A tyrosine on a strand of the target, a CinA family protein from a Lentisphaerota bacterium, offers a broad aromatic surface to a 63-residue minibinder. All structures and binding outcomes here are computational estimates, and none has been measured.

Target sequence: MYEELLTLLQAKSYKLAAAESCTGGLVSAAITDIAGISQVYAGSITAYENSVKMNLLQVPESVLLQHGAVSEECAQAMALGAARALQSQVAVSTTGIAGPTGAVPGKPVGTVCMGYCINGKVFSETGYFAGSRSQVRAAAVEHLLKKLIVLLKEGL

Starting binder: GPVLVYKMKGFEELSEEKQSRIRRKLLEEFRKEFGEDAENITEDNVVLYESDEDSIDLDFEDD

This is the structural model for those sequences.
Amino acid sequence: MYEELLTLLQAKSYKLAAAESCTGGLVSAAITDIAGISQVYAGSITAYENSVKMNLLQVPESVLLQHGAVSEECAQAMALGAARALQSQVAVSTTGIAGPTGAVPGKPVGTVCMGYCINGKVFSETGYFAGSRSQVRAAAVEHLLKKLIVLLKEGL
Amino acid sequence: GPVLVYKMKGFEELSEEKQSRIRRKLLEEFRKEFGEDAENITEDNVVLYESDEDSIDLDFEDD
Repeated sequence: MYEELLTLLQAKSYKLAAAESCTGGLVSAAITDIAGISQVYAGSITAYENSVKMNLLQVPESVLLQHGAVSEECAQAMALGAARALQSQVAVSTTGIAGPTGAVPGKPVGTVCMGYCINGKVFSETGYFAGSRSQVRAAAVEHLLKKLIVLLKEGL
Repeated sequence: GPVLVYKMKGFEELSEEKQSRIRRKLLEEFRKEFGEDAENITEDNVVLYESDEDSIDLDFEDD
């Protein structure tokens, strides 16, 4: 499904990392389904608590206080942090509300913020994903990796 | 801008006209439920992925 990712990363000699919150390791699982991906995949950090985001991914406490963990600001910091921690040129991140509970004002269940870091440049996107908890998580992984492929093609 | 993402069985087999109608209906339903949160989402930012199961029930009239 994402086999093109290996080719795109190899063409630039890029390494890939991930930082996951609400997806809980599903991004890493989808990446590792790609045969040969160990040539370009460094690994991932599952940062479920805010303290892990701060300590391992260097997410600033001010971002968490001002914007919350489910924010584009946090997603960008997580992606940048993963790229740095895992010595990778490319990183992706997820942080969101998979449900069925956890909604807050302005952030309904199914809100997932996605981060991308490519050579220190950071991008982000907010997605509203429909369905059950498992459907939200799975759809976020699919959208994240398809968007990454688009971003990498634009940088060729 | 933000995206609205659904999964739907058999979506890729539908005509472009039916795909567009589905996107409009999904956006209308999201706007009814979430109001201001939907304010910057257009039909072009409604994304559907092919799936073995639907993420939402849609009654879509034949033809």

That tyrosine is the target's Tyr128. The binder's first strand pairs with the target's backbone from Thr126 to Ala130, beside a target helix bearing Gln135, Ala139, Glu142, His143 and Lys146. Replacements are always in the binder, and each mutant is built on and compared with the incumbent, the best design so far.

Would V5F be a predicted gain or loss for binding to the target?

Prediction: A large loss. In the binder's first strand, Val5 makes backbone hydrogen bonds to the target's Tyr128 and Ala130 and rests against Phe129. The mutant cannot be placed with confidence. A phenyl ring may be too bulky to let the strands pair.

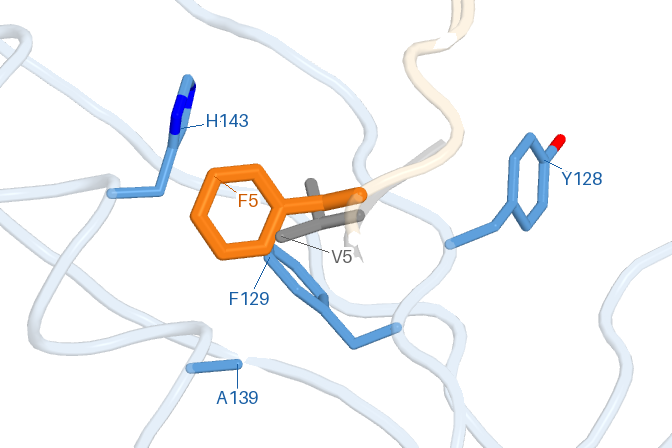
V5F near the target's Tyr128 and Phe129, with the old side chain gray, the new one orange and target residues blue. Here and below, any dashes link polar atoms that lie close in one sampled model; the text counts only contacts that most of the models share.

Is K7R/D37P/Y49V expected to bind less or more avidly than the incumbent?

Prediction: Less avidly. The binder's first-strand Lys7 touches the target's Ala139 and forms a salt bridge with Glu142, whereas arginine lies against Gln135. Second-strand Tyr49 covers the target's Glu142, His143 and Lys146 and hydrogen-bonds to His143, while valine only grazes Glu142. Loop residue Pro37 adds contact with the target's Tyr128. Uncovering the helix plausibly costs most, but no replacement is isolated.

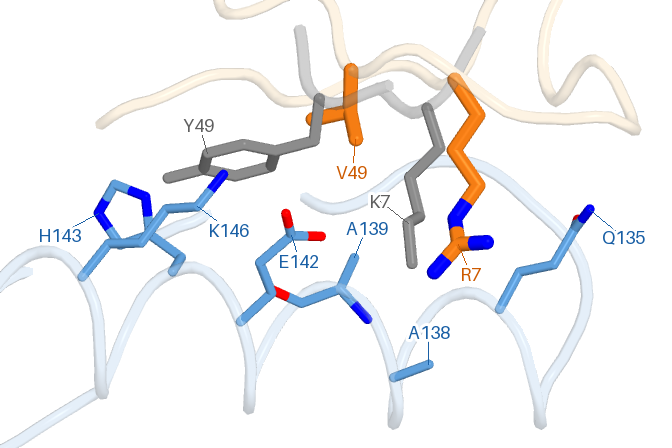
K7R and Y49V beside the target's Gln135, Glu142, His143 and Lys146.

What would you expect F34H/D37A/N45D to do to binding strength, if anything?

Prediction: Probably strengthen it, and this mutant becomes the incumbent. In the binder's helix, His34 meets the target's Pro108 as phenylalanine does. Loop residue 37 trades contact with the target's Gly106 for Pro108 and Tyr128, and loop residue 45 makes no lasting contact either way. Alanine may suit those rings better than charged aspartate, though credit belongs to the whole set.

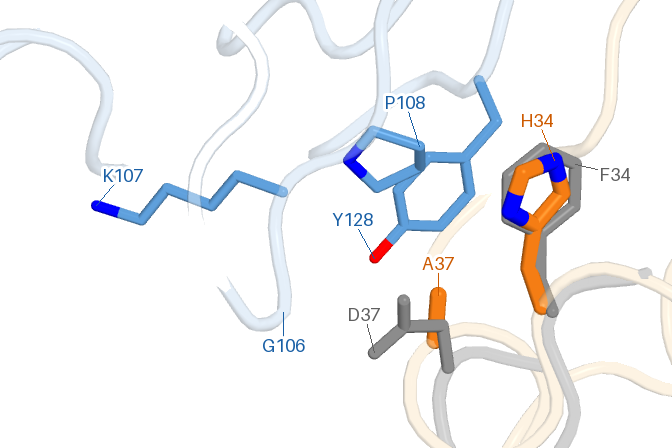
D37A and F34H near the target's Gly106, Pro108 and Tyr128.

Would L4I/Y6F/D54R be a modelled gain or loss?

Prediction: A large loss. First-strand Leu4 lies against the target's Tyr128, which isoleucine hardly reaches, and the binder's Ala37 also leaves that ring. Phe6 retains contact with the target's Ala130, and loop residue Arg54 retains the backbone hydrogen bond to Gln135. Looser packing around Tyr128 may contribute, but the three effects cannot be separated.

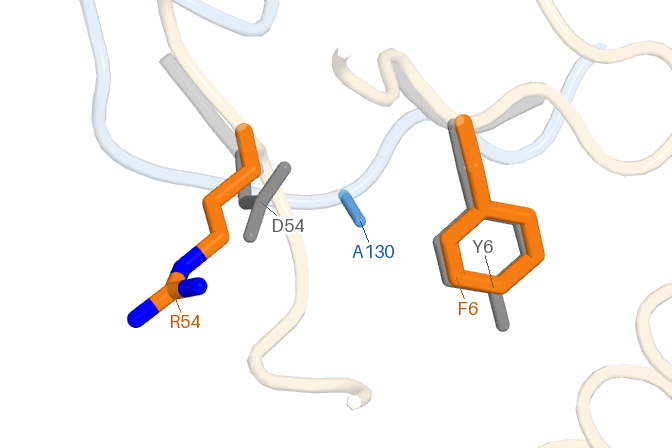
Y6F and D54R with the target's Ala130.

Should we expect F30Y/E53Y/D54R to bind less or more avidly?

Prediction: Less avidly. Helix residue 30 stays on the target's Tyr128, and loop residue Tyr53 settles against Gln135, but Arg54 loses its backbone hydrogen bond there. The binder's Pro2 also leaves the target's Thr126, and Ala37 leaves Tyr128. The added packing seems not to repay these losses.

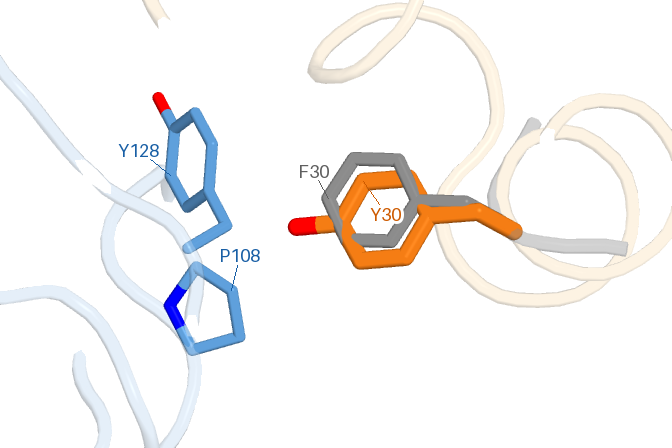
F30Y beside the target's Pro108 and Tyr128.

What do you expect S55V to do to binding?

Prediction: Probably nothing, so the incumbent stays. Loop residue Ser55 touches the target's Ala130 and makes a backbone hydrogen bond with Gly131. Valine leans on Gln135 instead, apparently an even exchange.

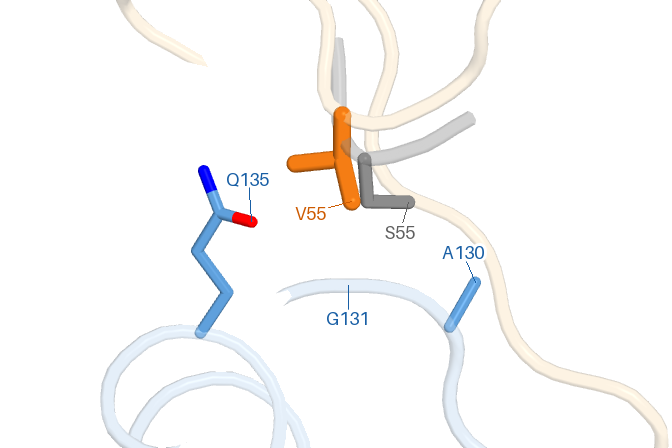
S55V among the target's Ala130, Gly131 and Gln135.

Is V3T a predicted gain or loss?

Prediction: A loss. First-strand Val3 nestles against the target's Glu125 and His143. Threonine preserves the backbone bonds to Thr126 and Tyr128 and hydrogen-bonds to Glu125, but gives up that packing. The two side chains are similar in shape, which suggests that nonpolar contact is worth more here than the new bond.

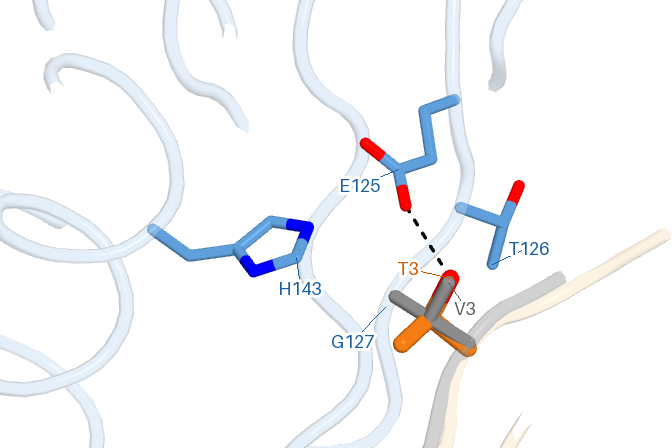
V3T near the target's Glu125 and His143.

Would D54P be expected to bind less or more avidly?

Prediction: More avidly, making it the new incumbent. Proline keeps this loop position's backbone hydrogen bond to the target's Gln135, and the binder's neighbouring Glu53 gains one as well. Proline restricts backbone rotation, so it may hold the loop in a shape that suits the glutamine.

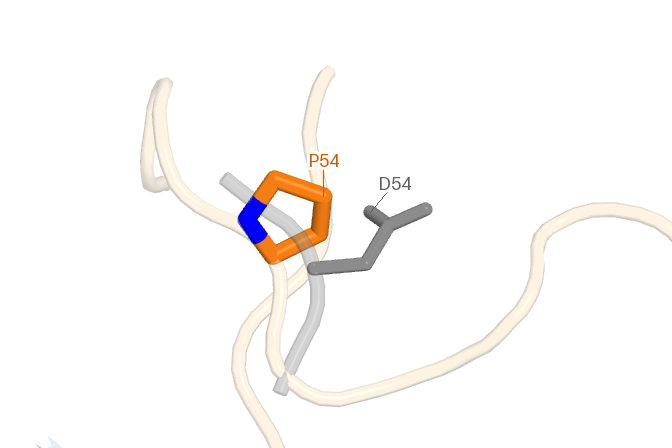
D54P, with no target residue close enough to be drawn.

What would you expect of binding with Y6F alone?

Prediction: It probably weakens. Either ring at this first-strand position rests on the target's Ala130, so the contacts do not explain why removing the hydroxyl hurts. This replacement may account for some of the decline with L4I/Y6F/D54R.

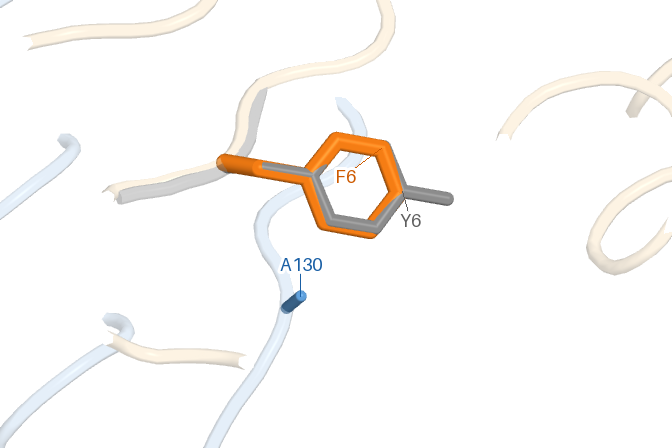
Y6F beside the target's Ala130.

Would P54L bring a computed gain or loss?

Prediction: A loss. Leucine scarcely touches the target's Gln135. The backbone bonds from binder positions 53 and 54 disappear, although Glu53 finds another hydrogen bond to that residue. This fits the idea that proline helps through loop shape rather than hydrophobicity.

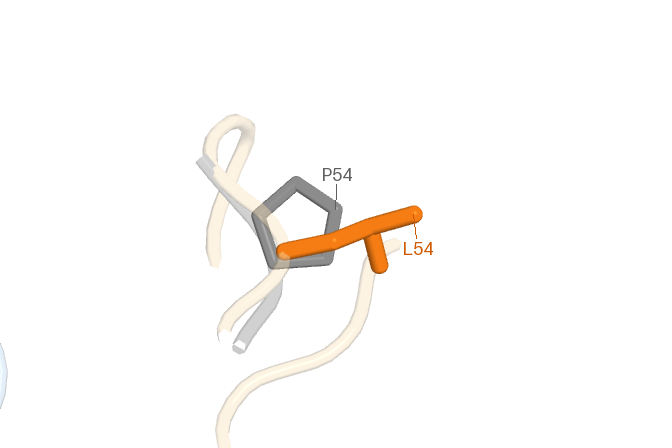
P54L, with no target residue near enough to show.

Is S20A predicted to bind less or more avidly?

Prediction: About equally, and it is not kept. Alanine generally favors helices, but this position in the binder's helix has no persistent target contact with either side chain.

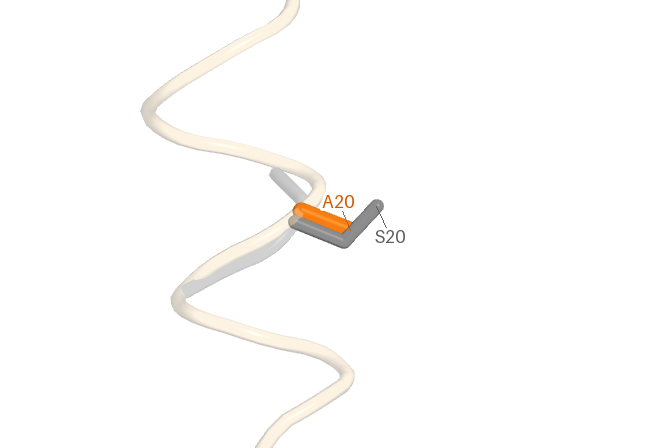
S20A, with no target residue within drawing range.

How would you expect L4E to affect binding strength?

Prediction: Probably weaken it greatly. Unlike leucine, glutamate barely meets the target's Tyr128. The binder's Pro2 also loses Thr126 and Tyr128, and Val3 loses His143. A charge in this nonpolar cluster seems to loosen the start of the binder's strand.

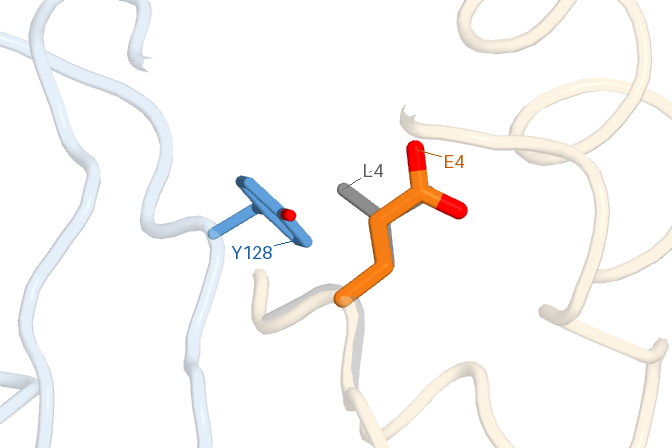
L4E beside the target's Tyr128.

Would G1N/L4F/S55N be a predicted gain or loss?

Prediction: Neither, so the incumbent stands. At the binder's tip, Asn1 drops a faint contact with the target's Glu125. Phe4 maintains packing on Tyr128, and Asn55 adds a hydrogen bond to the backbone of Ala130. However, the binder's Ile41 leaves Tyr128, and Glu53 and Pro54 lose their backbone bonds to Gln135. These changes may cancel.

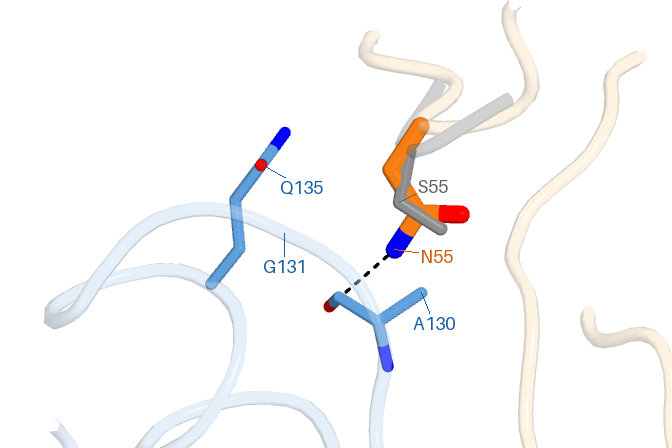
S55N near the target's Ala130, Gly131 and Gln135.

Do you expect V3N/L4R/E53I to bind less or more avidly?

Prediction: Far less avidly, and no reliable bound arrangement emerges. Two nonpolar strand residues, which meet the target's His143 and Tyr128, become polar or charged, and the loop facing Gln135 changes too. The result agrees with V3T and L4E without singling out a cause.

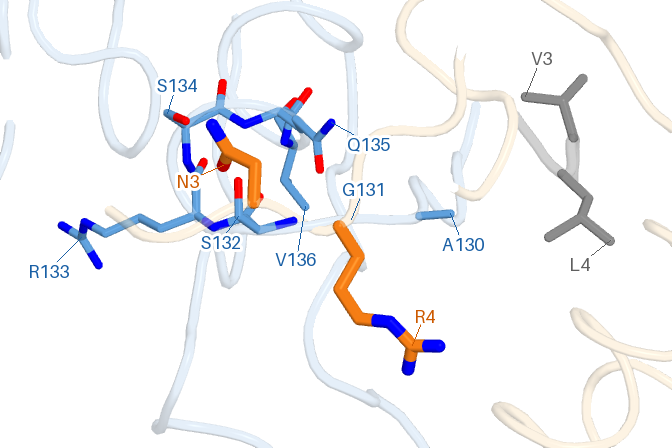
V3N and L4R laid onto the incumbent's pose, with the target's Ala130 through Val136 drawn.

What is P2A/Y49V/E53P likely to do to modelled binding?

Prediction: Weaken it greatly. Ala2 only brushes the target's Thr126 and Tyr128, where proline sits snugly. Val49 again gives up tyrosine's packing and hydrogen bond on the target helix, and Pro53 loses the backbone bond to Gln135. A new backbone bond from the binder's Gly1 to the target's Thr126 does not appear to compensate.

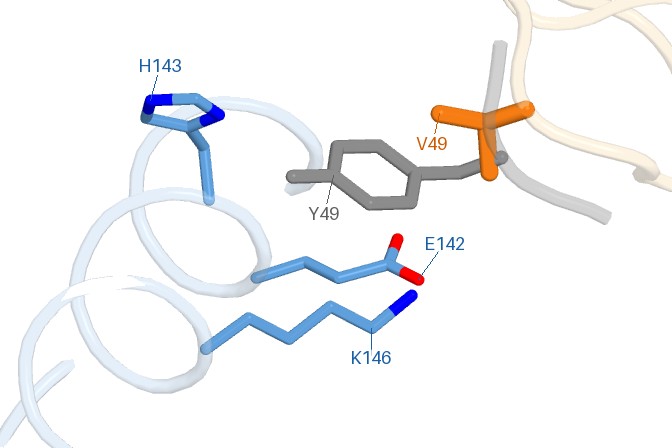
Y49V facing the target's Glu142, His143 and Lys146.

Would V3Y be an expected gain or loss?

Prediction: A loss. Tyrosine keeps valine's packing on the target's Glu125 and His143 and its backbone bonds, so the contacts give no clear reason. Together with V3T, this suggests a strand position that prefers a side chain both compact and nonpolar.

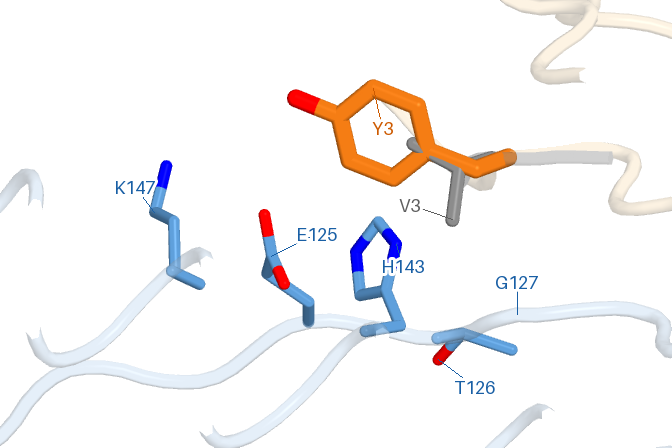
V3Y near the target's Glu125, His143 and Lys147.

Is K7L predicted to bind less or more avidly?

Prediction: More avidly, and it becomes the incumbent. Leucine gives up the salt bridge to the target's Glu142 but keeps Ala139 and adds Gln135, while the binder's Ala37 slips off Tyr128. Exposed salt bridges often contribute little because water competes for both charges, so nonpolar packing against this helix may be the better bargain.

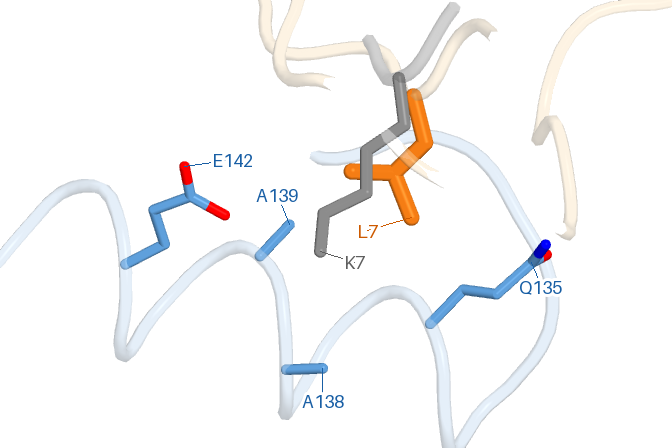
K7L among the target's Gln135, Ala139 and Glu142.

What would you expect P2S/L4I/S55T to do to binding?

Prediction: Probably nothing, and the replacements are not kept. Ser2 only skims the target's Thr126 and Tyr128, and Ile4 hardly touches Tyr128. The binder's Leu7 also loses Ala139, and Pro54 its bond to Gln135. Perhaps in compensation, Thr55 reaches the target's Gly131 as well as Ala130, and Gly1 gains a backbone bond to Thr126. Isoleucine at position 4 is thus tolerable in some company.

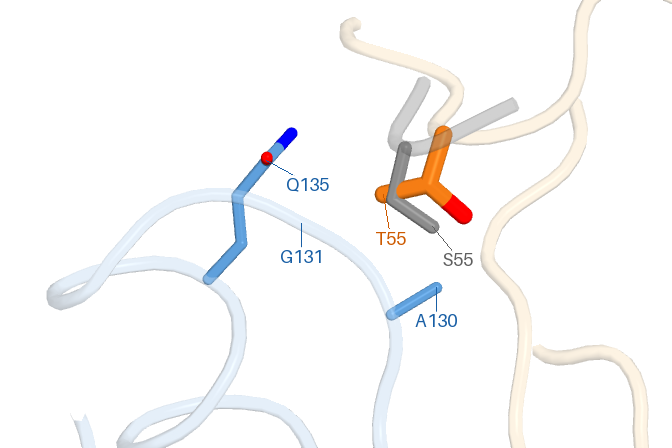
S55T near the target's Ala130, Gly131 and Gln135.

The best design overall carries K7L/F34H/D37A/N45D/D54P. It is predicted to bind far better than the starting binder, with a confidently modelled interface.

Final binder: GPVLVYLMKGFEELSEEKQSRIRRKLLEEFRKEHGEAAENITEDDVVLYESDEPSIDLDFEDD

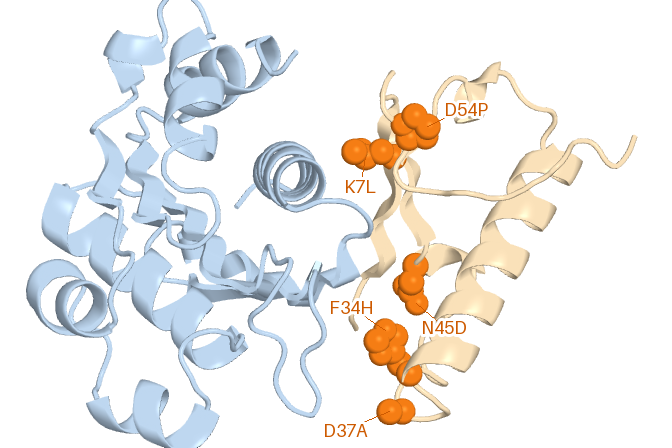
The final complex, with the target pale blue, the binder pale orange and side chains that differ from the start as orange spheres.

The predictions favor a binder strand paired with the target's backbone from Thr126 to Ala130, with compact, nonpolar valines at binder positions 3 and 5. Around the target's Tyr128 they favor a hydrophobic cluster, supplied here by Pro2, Leu4, Phe30 and Ile41. Beside the target's Ala130, position 6 does better with tyrosine than phenylalanine.

Along the target helix, the predictions favor leucine over lysine at binder position 7, and proline at 54, where the loop backbone meets Gln135. Tyr49, across the target's Glu142, His143 and Lys146, looks worth keeping, although it is never replaced alone. Binder positions 20 and 55 appear forgiving. The changes to avoid are bulky rings at 3 or 5, a polar side chain at 3, a charge at 4, and replacements that pull the loop backbone away from Gln135 without offering anything in return.